# Recognition of a Mitogen-Activated Protein Kinase Surface by a Helix-and-Strand Minibinder

The target is the mitogen-activated protein kinase from Neocallimastigaceae, possibly one domain of it.

Target sequence: MDIQKEFDNIISKTQGLQAIIVSDKDGVILIQSTNPAFSLNNIDSSLSTSFAVACDQIGKIGLSKNKSITTFYKYHQMIQFNYNPLIITFIADKNANTGYLLNIGNDFEKPLSAIANSIVNSENNNYNNKQ

Starting binder sequence: SPSLLEIEDEEDIEALIEAFKIFRDDFNKFFGGDGKGRLRPVAIQFEDTPGPIVLLLPEGAEDEDEEDEEIEVNSEEAREFLKEVFANANKNVN

Co-folded model of the target and the binder:
């Protein structure tokens, strides 16, 4: 079963989760699953670039690499996960269960490794593995 | 300085505030231009910690009406936010 169907299923069964967006480090949207009733305005590269800047500054704290950042807005919350080279963004209702969403996102590593490997293999595999 | 996260350098704090201010401005567009992010409680999950760490930033925004919370850093506020995040996860996992 492909990742698109898995994301659609997670949205349908997770109360308050409105969108799952998978992007690369350059801001290119690779997969977008959105609750049909949810409307999302223009998505652009800032989804990834603002996350990368925030991760850079968090790294100065001197702990391990950050895995996710959760921010709250007037009507929504956003959780972004650092699954380098991928960035996964959840958009949810402000009152959605933040801890449950974090648990769901933390389990995404396996489903996303296929996408991440495909990207890495098409770019870096020719240089690193064949030499 | 919050008891949940050690931030050793004022320059690092200011850089974080600026990064999250940009974060907020960029993402307001996605939410119809009406959402303003909260700067104070930010939950950050690190790779090697068992759960998220709450970052309670001092107020860094200079907007006239941006203040939702009057206190910049409050260990009680950090504990309440962290408790709420963990409590909700336990209810859904259990």

Every structure and every binding outcome described here was computed, not measured.

## A15F, L16R, K36E and F46V

This design combines four substitutions in the binder: A15F and L16R on helix 1, K36E in a loop and F46V on strand 1. After them, the binder is predicted to show a loss in affinity relative to the baseline, which here is the starting design. In that baseline, L16 rests against target I58 and I61, and F46 fills a space beside I58, L63 and N66. A15 and K36 only graze Q57 and K74. The model gives no reliable placement for the new side chains. A charged R16 beside two isoleucines and a smaller V46 would both plausibly weaken nonpolar packing, but the four effects cannot be separated. The starting design remains the baseline.

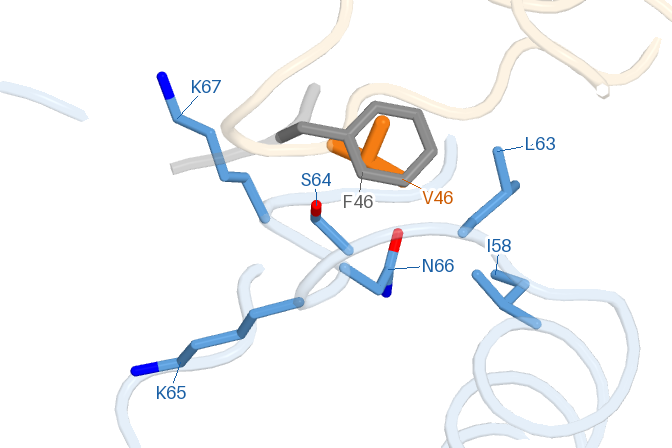
F46V on the binder, old side chain in gray and new one in orange, with target residues I58, L63, S64, K65, N66 and K67 in blue. In every panel, a dashed line is a polar contact in that particular model; some don't hold up in repeat predictions, and the text doesn't count them.

## L16Y, F30Y, E47K and D48K

Here L16Y and F30Y alter helix 1, while E47K and D48K alter the loop after strand 1. For binding to the target, the set is predicted to be severely harmful. The original F30 packs against target N42, I43 and L47, and L16 against I58 and I61. E47 and D48 both form backbone hydrogen bonds to S64, and E47 also pairs with K65 through the backbone and lies against its side chain. The new contacts are unresolved. One likely contributor is charge: two added lysines would sit close to the target's own K65. No single substitution can be blamed, and the starting design is kept.

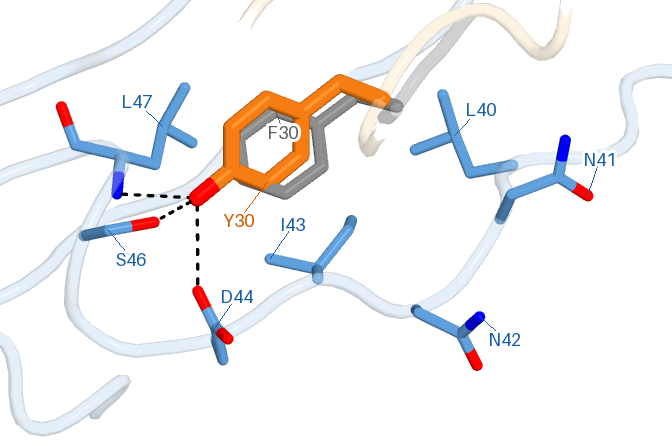
F30Y on the binder, shown with target residues L40, N41, N42, I43, D44, S46 and L47.

## K36F, Q45W, N88L and V93H

This design places K36F in a loop, Q45W on strand 1, N88L on helix 3 and V93H near the binder's C-terminus. For this combination, predicted binding to the target is lower. Q45 originally pairs with target K67 and S68 through the backbone, and N88 makes a backbone hydrogen bond to N97. K36 and V93 have only marginal contact, with K74 and N103. Because the important bonds at 45 and 88 come from the backbone, they do not show why new side chains should matter, and the altered interface is not confidently modeled. The cause stays open, and the baseline is unchanged.

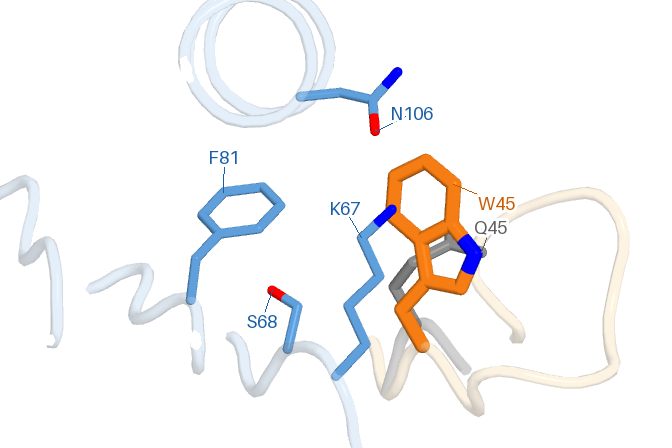
Q45W on the binder, shown with target residues K67, S68, F81 and N106.

## F27H, K29R, D34N and A43E

F27H and K29R lie on helix 1, D34N in a loop and A43E on strand 1. The likely effect of the four together is that predicted binding gets much weaker. In the baseline, F27 packs on target L47, S50, Y73 and M78, while A43 pairs with T70 through the backbone. K29 has no steady partner, and D34 just reaches K74. No dependable pose shows what replaces these contacts. Exchanging a phenylalanine for a more polar histidine may cost some packing, but A43E adds a charge at the same time, so the loss cannot be assigned. The starting design carries on.

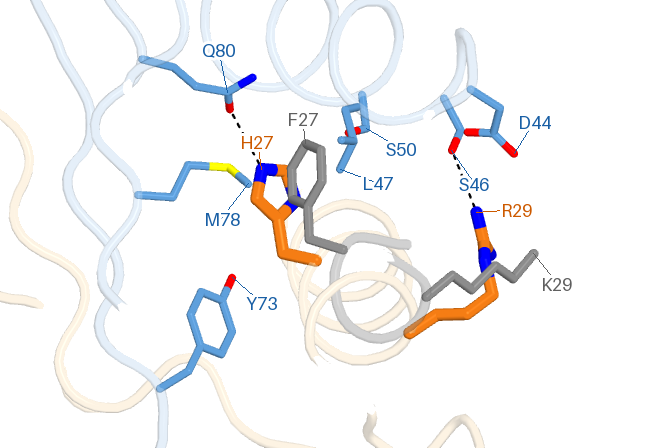
F27H and K29R on the binder, shown with target residues D44, S46, L47, S50, Y73, M78 and Q80.

## L16S

A single substitution, L16S, now tests helix 1 in isolation. It is likely, relative to the baseline, to be detrimental to binding the target, according to the prediction. L16 sits against the side chains of target I58 and I61. Serine is smaller and polar, so it probably cannot replace that nonpolar contact, although its own pose is uncertain. Leucine stays at position 16.

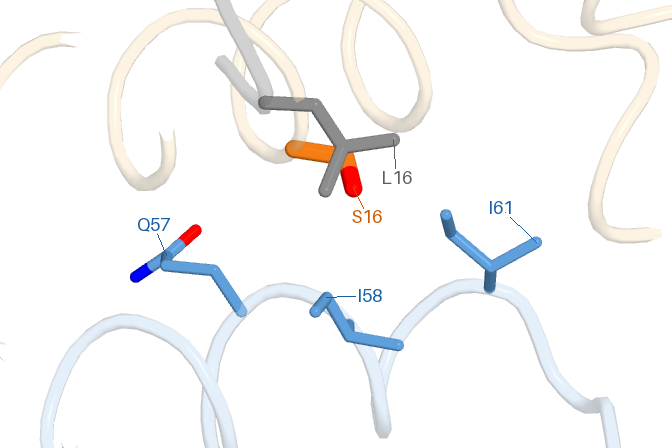
L16S on the binder, shown with target residues Q57, I58 and I61.

## L16K

The same position now receives a long, charged side chain, L16K. What it does, basically, is reduce predicted binding. Lysine has ample length, so size alone is not the issue; the likelier problem is a positive charge placed where leucine met I58 and I61, with target K60 nearby. The model does not settle on a confident arrangement for K16. The baseline again keeps L16.

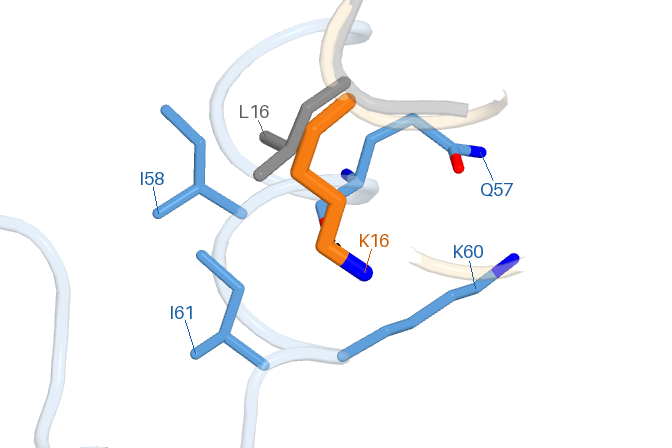
L16K on the binder, shown with target residues Q57, I58, K60 and I61.

## F27I, F46E, V85I and N92L

This design joins F27I on helix 1, F46E on strand 1, and V85I and N92L on helix 3. After these substitutions, the binder is predicted to show a large loss in affinity relative to the baseline. F27 had packed on L47, S50, Y73 and M78, F46 on I58, L63 and N66, V85 on T98, and N92 on N97 and Y100. The replacement contacts cannot be read with confidence. F46E would put a negative charge beside nonpolar I58 and L63, a plausible source of trouble, but it is not isolated from the other three. None is carried forward.

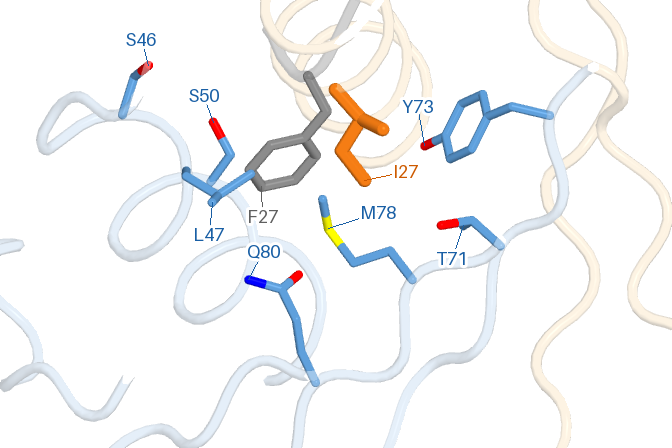
F27I on the binder, shown with target residues S46, L47, S50, T71, Y73, M78 and Q80.

## D26E

D26E lengthens one acidic side chain on helix 1. For binding to the target, it is predicted to be strongly beneficial. D26 had hydrogen-bonded to target S50 and packed on it; E26 keeps the packing, but the hydrogen bond is no longer seen. Elsewhere, the backbone of F27 gains a hydrogen bond to Y73, and G32 pairs with K74. F23 loses F51, F30 loses N42, and N88 loses its bond to N97. The gain may come from this wider resettling, since the contacts at position 26 do not explain it. D26E joins the baseline.

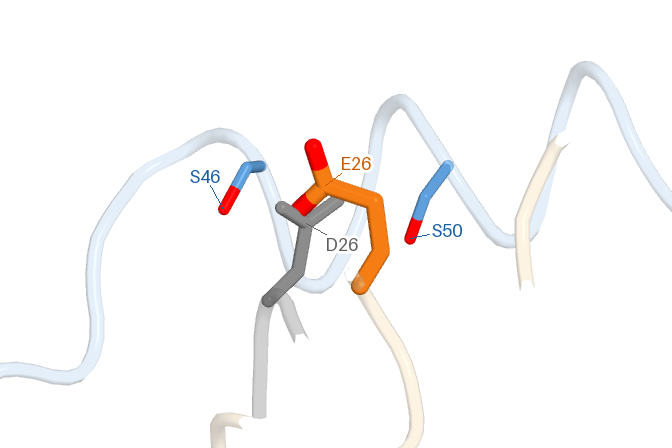
D26E on the binder, shown with target residues S46 and S50.

## L5F, I7K, L16M and F23L

On the E26 baseline, this design adds L5F and I7K near the N-terminus, with L16M and F23L on helix 1. For the four, predicted binding to the target is far lower. L5 had packed on L63, L16 on I61, and F23 on V53 and A54, while I7 scarcely met L63. The new poses are not trustworthy. Leucine is smaller than phenylalanine and lacks its ring, so F23L may leave the V53–A54 area less well filled; the evidence does not separate it from its companions. The E26 design remains the baseline.

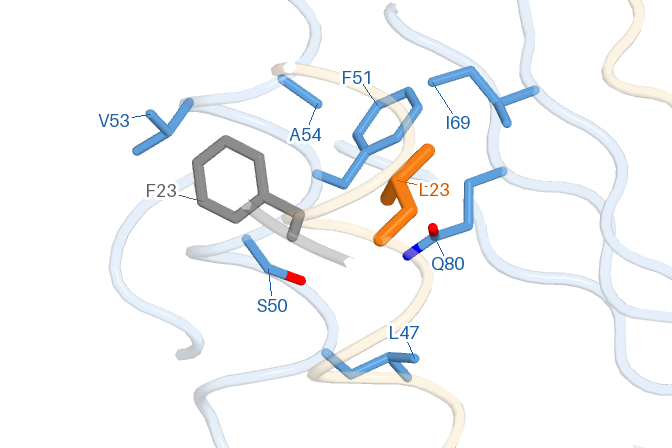
F23L on the binder, laid onto the earlier design's pose, with target residues L47, S50, F51, V53, A54, I69 and Q80.

## E47W

E47W replaces an acidic loop residue with a large aromatic one. The likely effect is that predicted binding gets much weaker. E47 lies on target K65 and K67, pairs with K65 through the backbone and forms a backbone hydrogen bond to S64, though E109 is a nearby like charge. W47 loses the S64 bond but still covers both lysines, adds Y83 and E109, and bonds to the backbone of N66. The binder also shifts, and G32 loses its pairing with K74. More contact at one residue has not helped; losing a negative charge beside two lysines is a possible reason. E47 is retained.

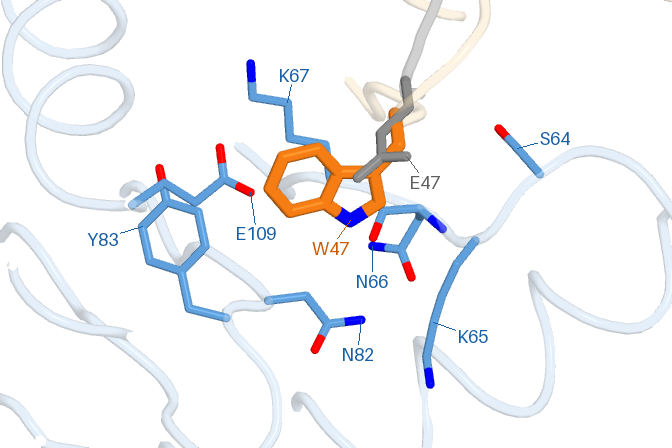
E47W on the binder, shown with target residues S64, K65, N66, K67, N82, Y83 and E109.

## F27G, R38K, P41A and Q45L

This design combines F27G on helix 1, R38K in a loop, and P41A and Q45L on strand 1. Together they are likely, relative to the baseline, to be beneficial for binding the target, as predicted. F27 had kept only its backbone hydrogen bond to Y73, and G27 now merely grazes that residue. K38 lightly touches F72, Y73 and K74, where R38 had no steady contact. A41 preserves the pairing and packing with F72, and L45 preserves every backbone bond to N66, K67 and S68. These small local changes do not identify the source of the gain. All four substitutions enter the baseline.

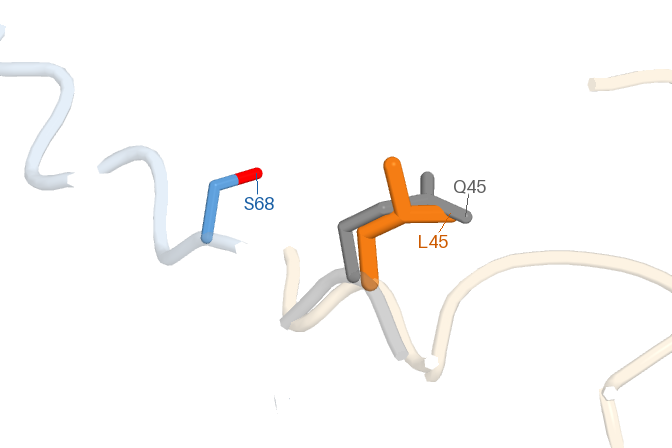
Q45L on the binder, shown with target residue S68.

## F23L, F30L, L45A and E47D

F23L and F30L trim two helix 1 aromatics, L45A trims strand 1, and E47D shortens the loop acid. What the set does, basically, is sharply reduce predicted binding. L23 keeps A54 and T71 but loses F51 and I69; L30 keeps I43 and M78 but loses packing on N42 and I91. A45 retains its backbone bonds. D47 regains a backbone bond to S64 but no longer packs on K65 and K67. Less nonpolar coverage from the two smaller leucines is a reasonable suspect, though not a proven one. The baseline keeps its existing residues.

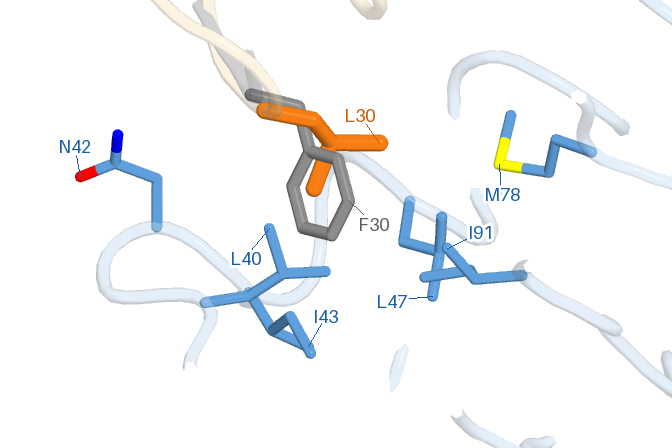
F30L on the binder, shown with target residues L40, N42, I43, L47, M78 and I91.

## K36S

K36S removes a long, charged side chain from the loop after helix 1. After it, the binder is predicted to show parity in affinity with the baseline. K36 packs on target Y75, and the shorter S36 still does. The positive charge therefore seems unnecessary here. K36 stays in the baseline.

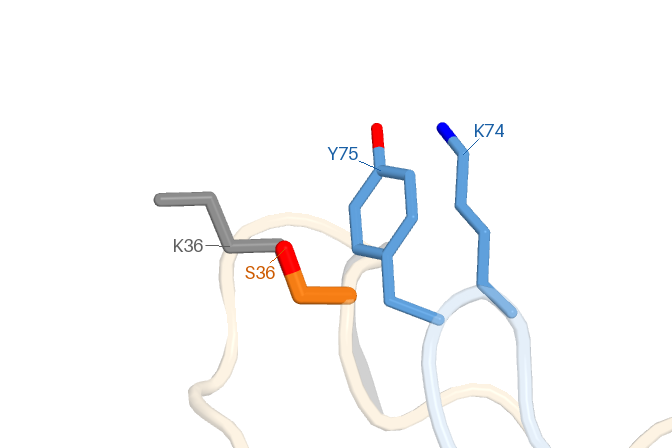
K36S on the binder, shown with target residues K74 and Y75.

## I7K

I7K puts a charge near the binder's N-terminus. For binding to the target, it is predicted to be inconsequential. I7 only brushed L63, and K7 has no steady contact, so little was at stake locally. F23 loses its packing on F51, evidently without a clear overall cost. The baseline keeps I7.

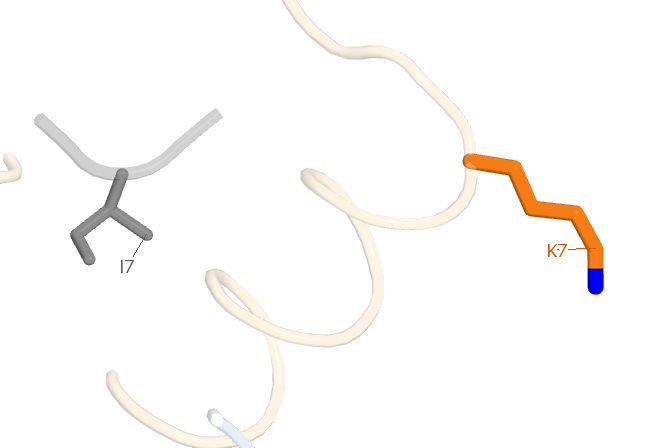
I7K on the binder, with the old binder laid onto the new pose and no target residue close enough to be drawn.

## I7V, I22M, K29Y and F31L

This design pairs I7V near the N-terminus with I22M, K29Y and F31L on helix 1. For the combination, predicted binding to the target is lower. M22 keeps V53 and A54 but loses S50. K29 had hydrogen-bonded to S46; Y29 instead bonds to D44, packs on N42 and D44, and makes a backbone bond to N42. L31 holds Y73, H76 and M78 but gives up I91. V7 loses the faint touch on L63. The smaller, non-aromatic L31 may contribute to the loss, but its share is unknown. None of the four is adopted.

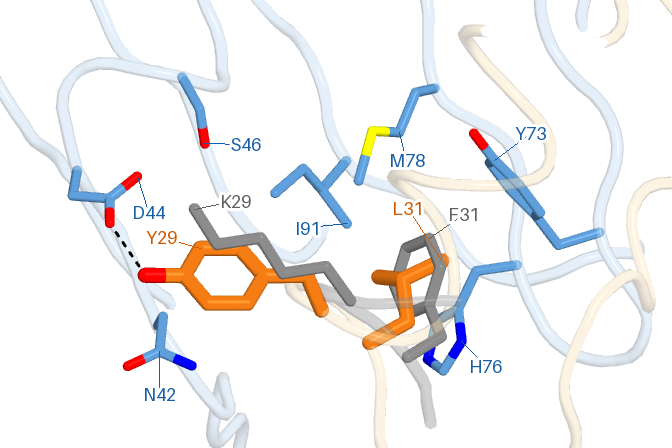
F31L and K29Y on the binder, shown with target residues N42, D44, S46, Y73, H76, M78 and I91.

## K36R

K36R preserves the positive charge while changing its shape. The likely effect is that predicted binding gets neither stronger nor weaker. K36 packs on Y75, whereas R36 only skims K74 and Y75. This loop contact probably contributes little, consistent with the result for serine. K36 remains in place.

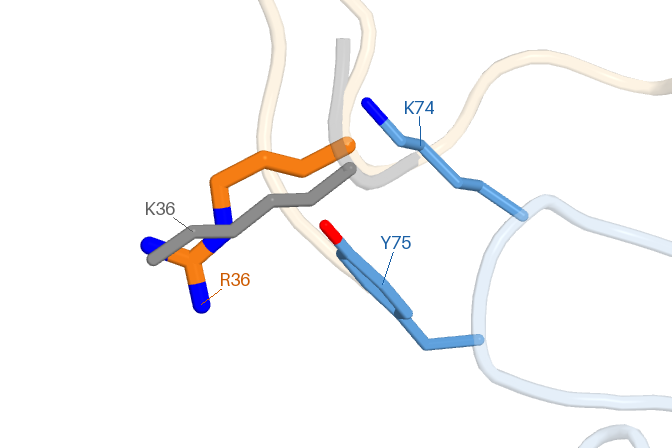
K36R on the binder, shown with target residues K74 and Y75.

## A15N, F31M, A43Q and F81M

A15N and F31M alter helix 1, A43Q strand 1 and F81M helix 3. Together they are likely, relative to the baseline, to be highly detrimental to binding the target, by the model's estimate. N15 still packs on K60, and Q43 keeps its backbone pairing with T70. M31 retains Y73 and H76 but loses M78 and I91, while M81 barely meets F72, where F81 had packed. Losing two aromatic rings may matter, but the design does not isolate either. The baseline is unaltered.

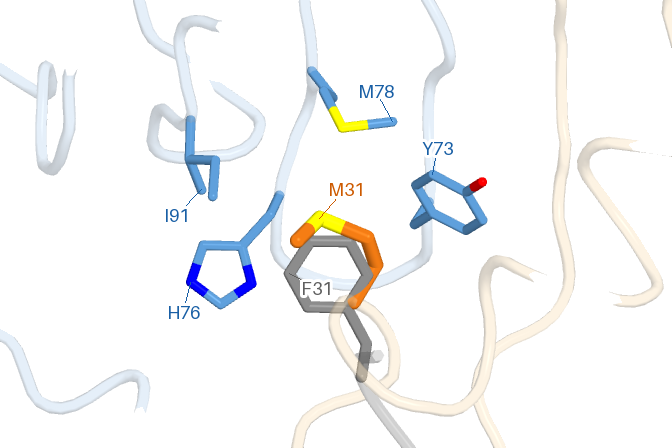
F31M on the binder, shown with target residues Y73, H76, M78 and I91.

## N92I

N92I exchanges a polar residue on helix 3 for a nonpolar one. What it does, basically, is leave predicted binding as it was. The N92 side chain hydrogen-bonds to the backbone of target N95; I92 has no steady contact. That bond therefore appears to add little on balance. N92 is retained.

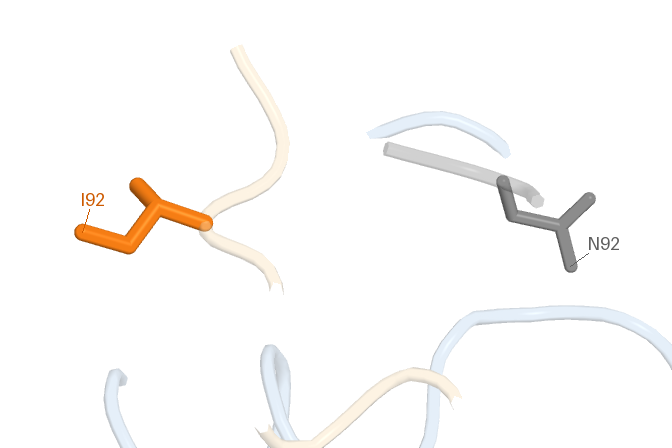
N92I on the binder, with the old binder laid onto the new pose and no target residue close enough to be drawn.

## The overall best design

The best design carries D26E, F27G, R38K, P41A and Q45L, and its predicted binding is far stronger than that of the starting design. In its final modeled pose, E26 hydrogen-bonds to both S46 and S50.

Final binder sequence: SPSLLEIEDEEDIEALIEAFKIFRDEGNKFFGGDGKGKLRAVAILFEDTPGPIVLLLPEGAEDEDEEDEEIEVNSEEAREFLKEVFANANKNVN

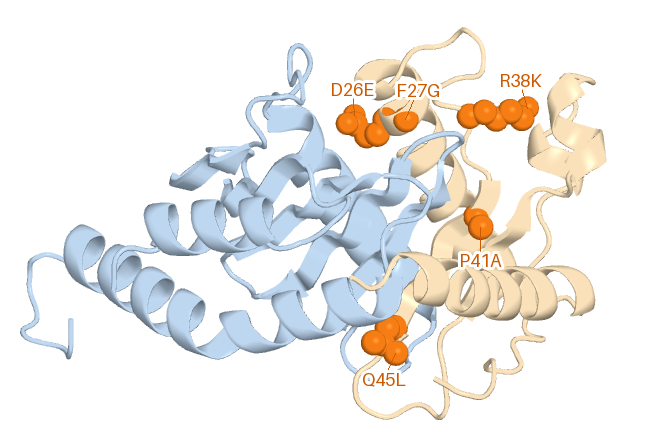
The whole final complex, with the target in pale blue, the binder in pale orange and the side chains that differ from the start as orange spheres.

## What this target wants from a binder

The predictions favor a nonpolar helix 1 laid across the target's own nonpolar patches. Position 16 has the clearest evidence: leucine suits I58 and I61, while serine and lysine each weaken predicted binding on their own. Phenylalanines at 23, 30 and 31 cover F51, A54, I43, M78 and I91. Smaller replacements there appear only in losing combinations, so keeping the aromatics is prudent rather than proven. The same caution applies to F46, beside I58 and L63, and F81, beside F72.

At position 26, glutamate is strongly favored over aspartate near S46 and S50. At 47, glutamate suits the surroundings of K65 and K67 better than tryptophan, even though tryptophan makes more contacts; lysine and aspartate were tried only in company. Position 27 need not be aromatic once E26 is present, since glycine belongs to an improved set, but its own effect is unknown.

Strand 1 should keep its backbone pairing with F72, T70, K67 and S68. Alanine at 41 and leucine at 45 are compatible with that pairing, and the side chain at 45 may matter less than the backbone.

Positions 7, 36 and 92 offer freedom: K7, S36, R36 and I92 each leave predicted binding about level. The predictions advise against putting polar or charged groups at position 16, and against judging a substitution by its contact count alone.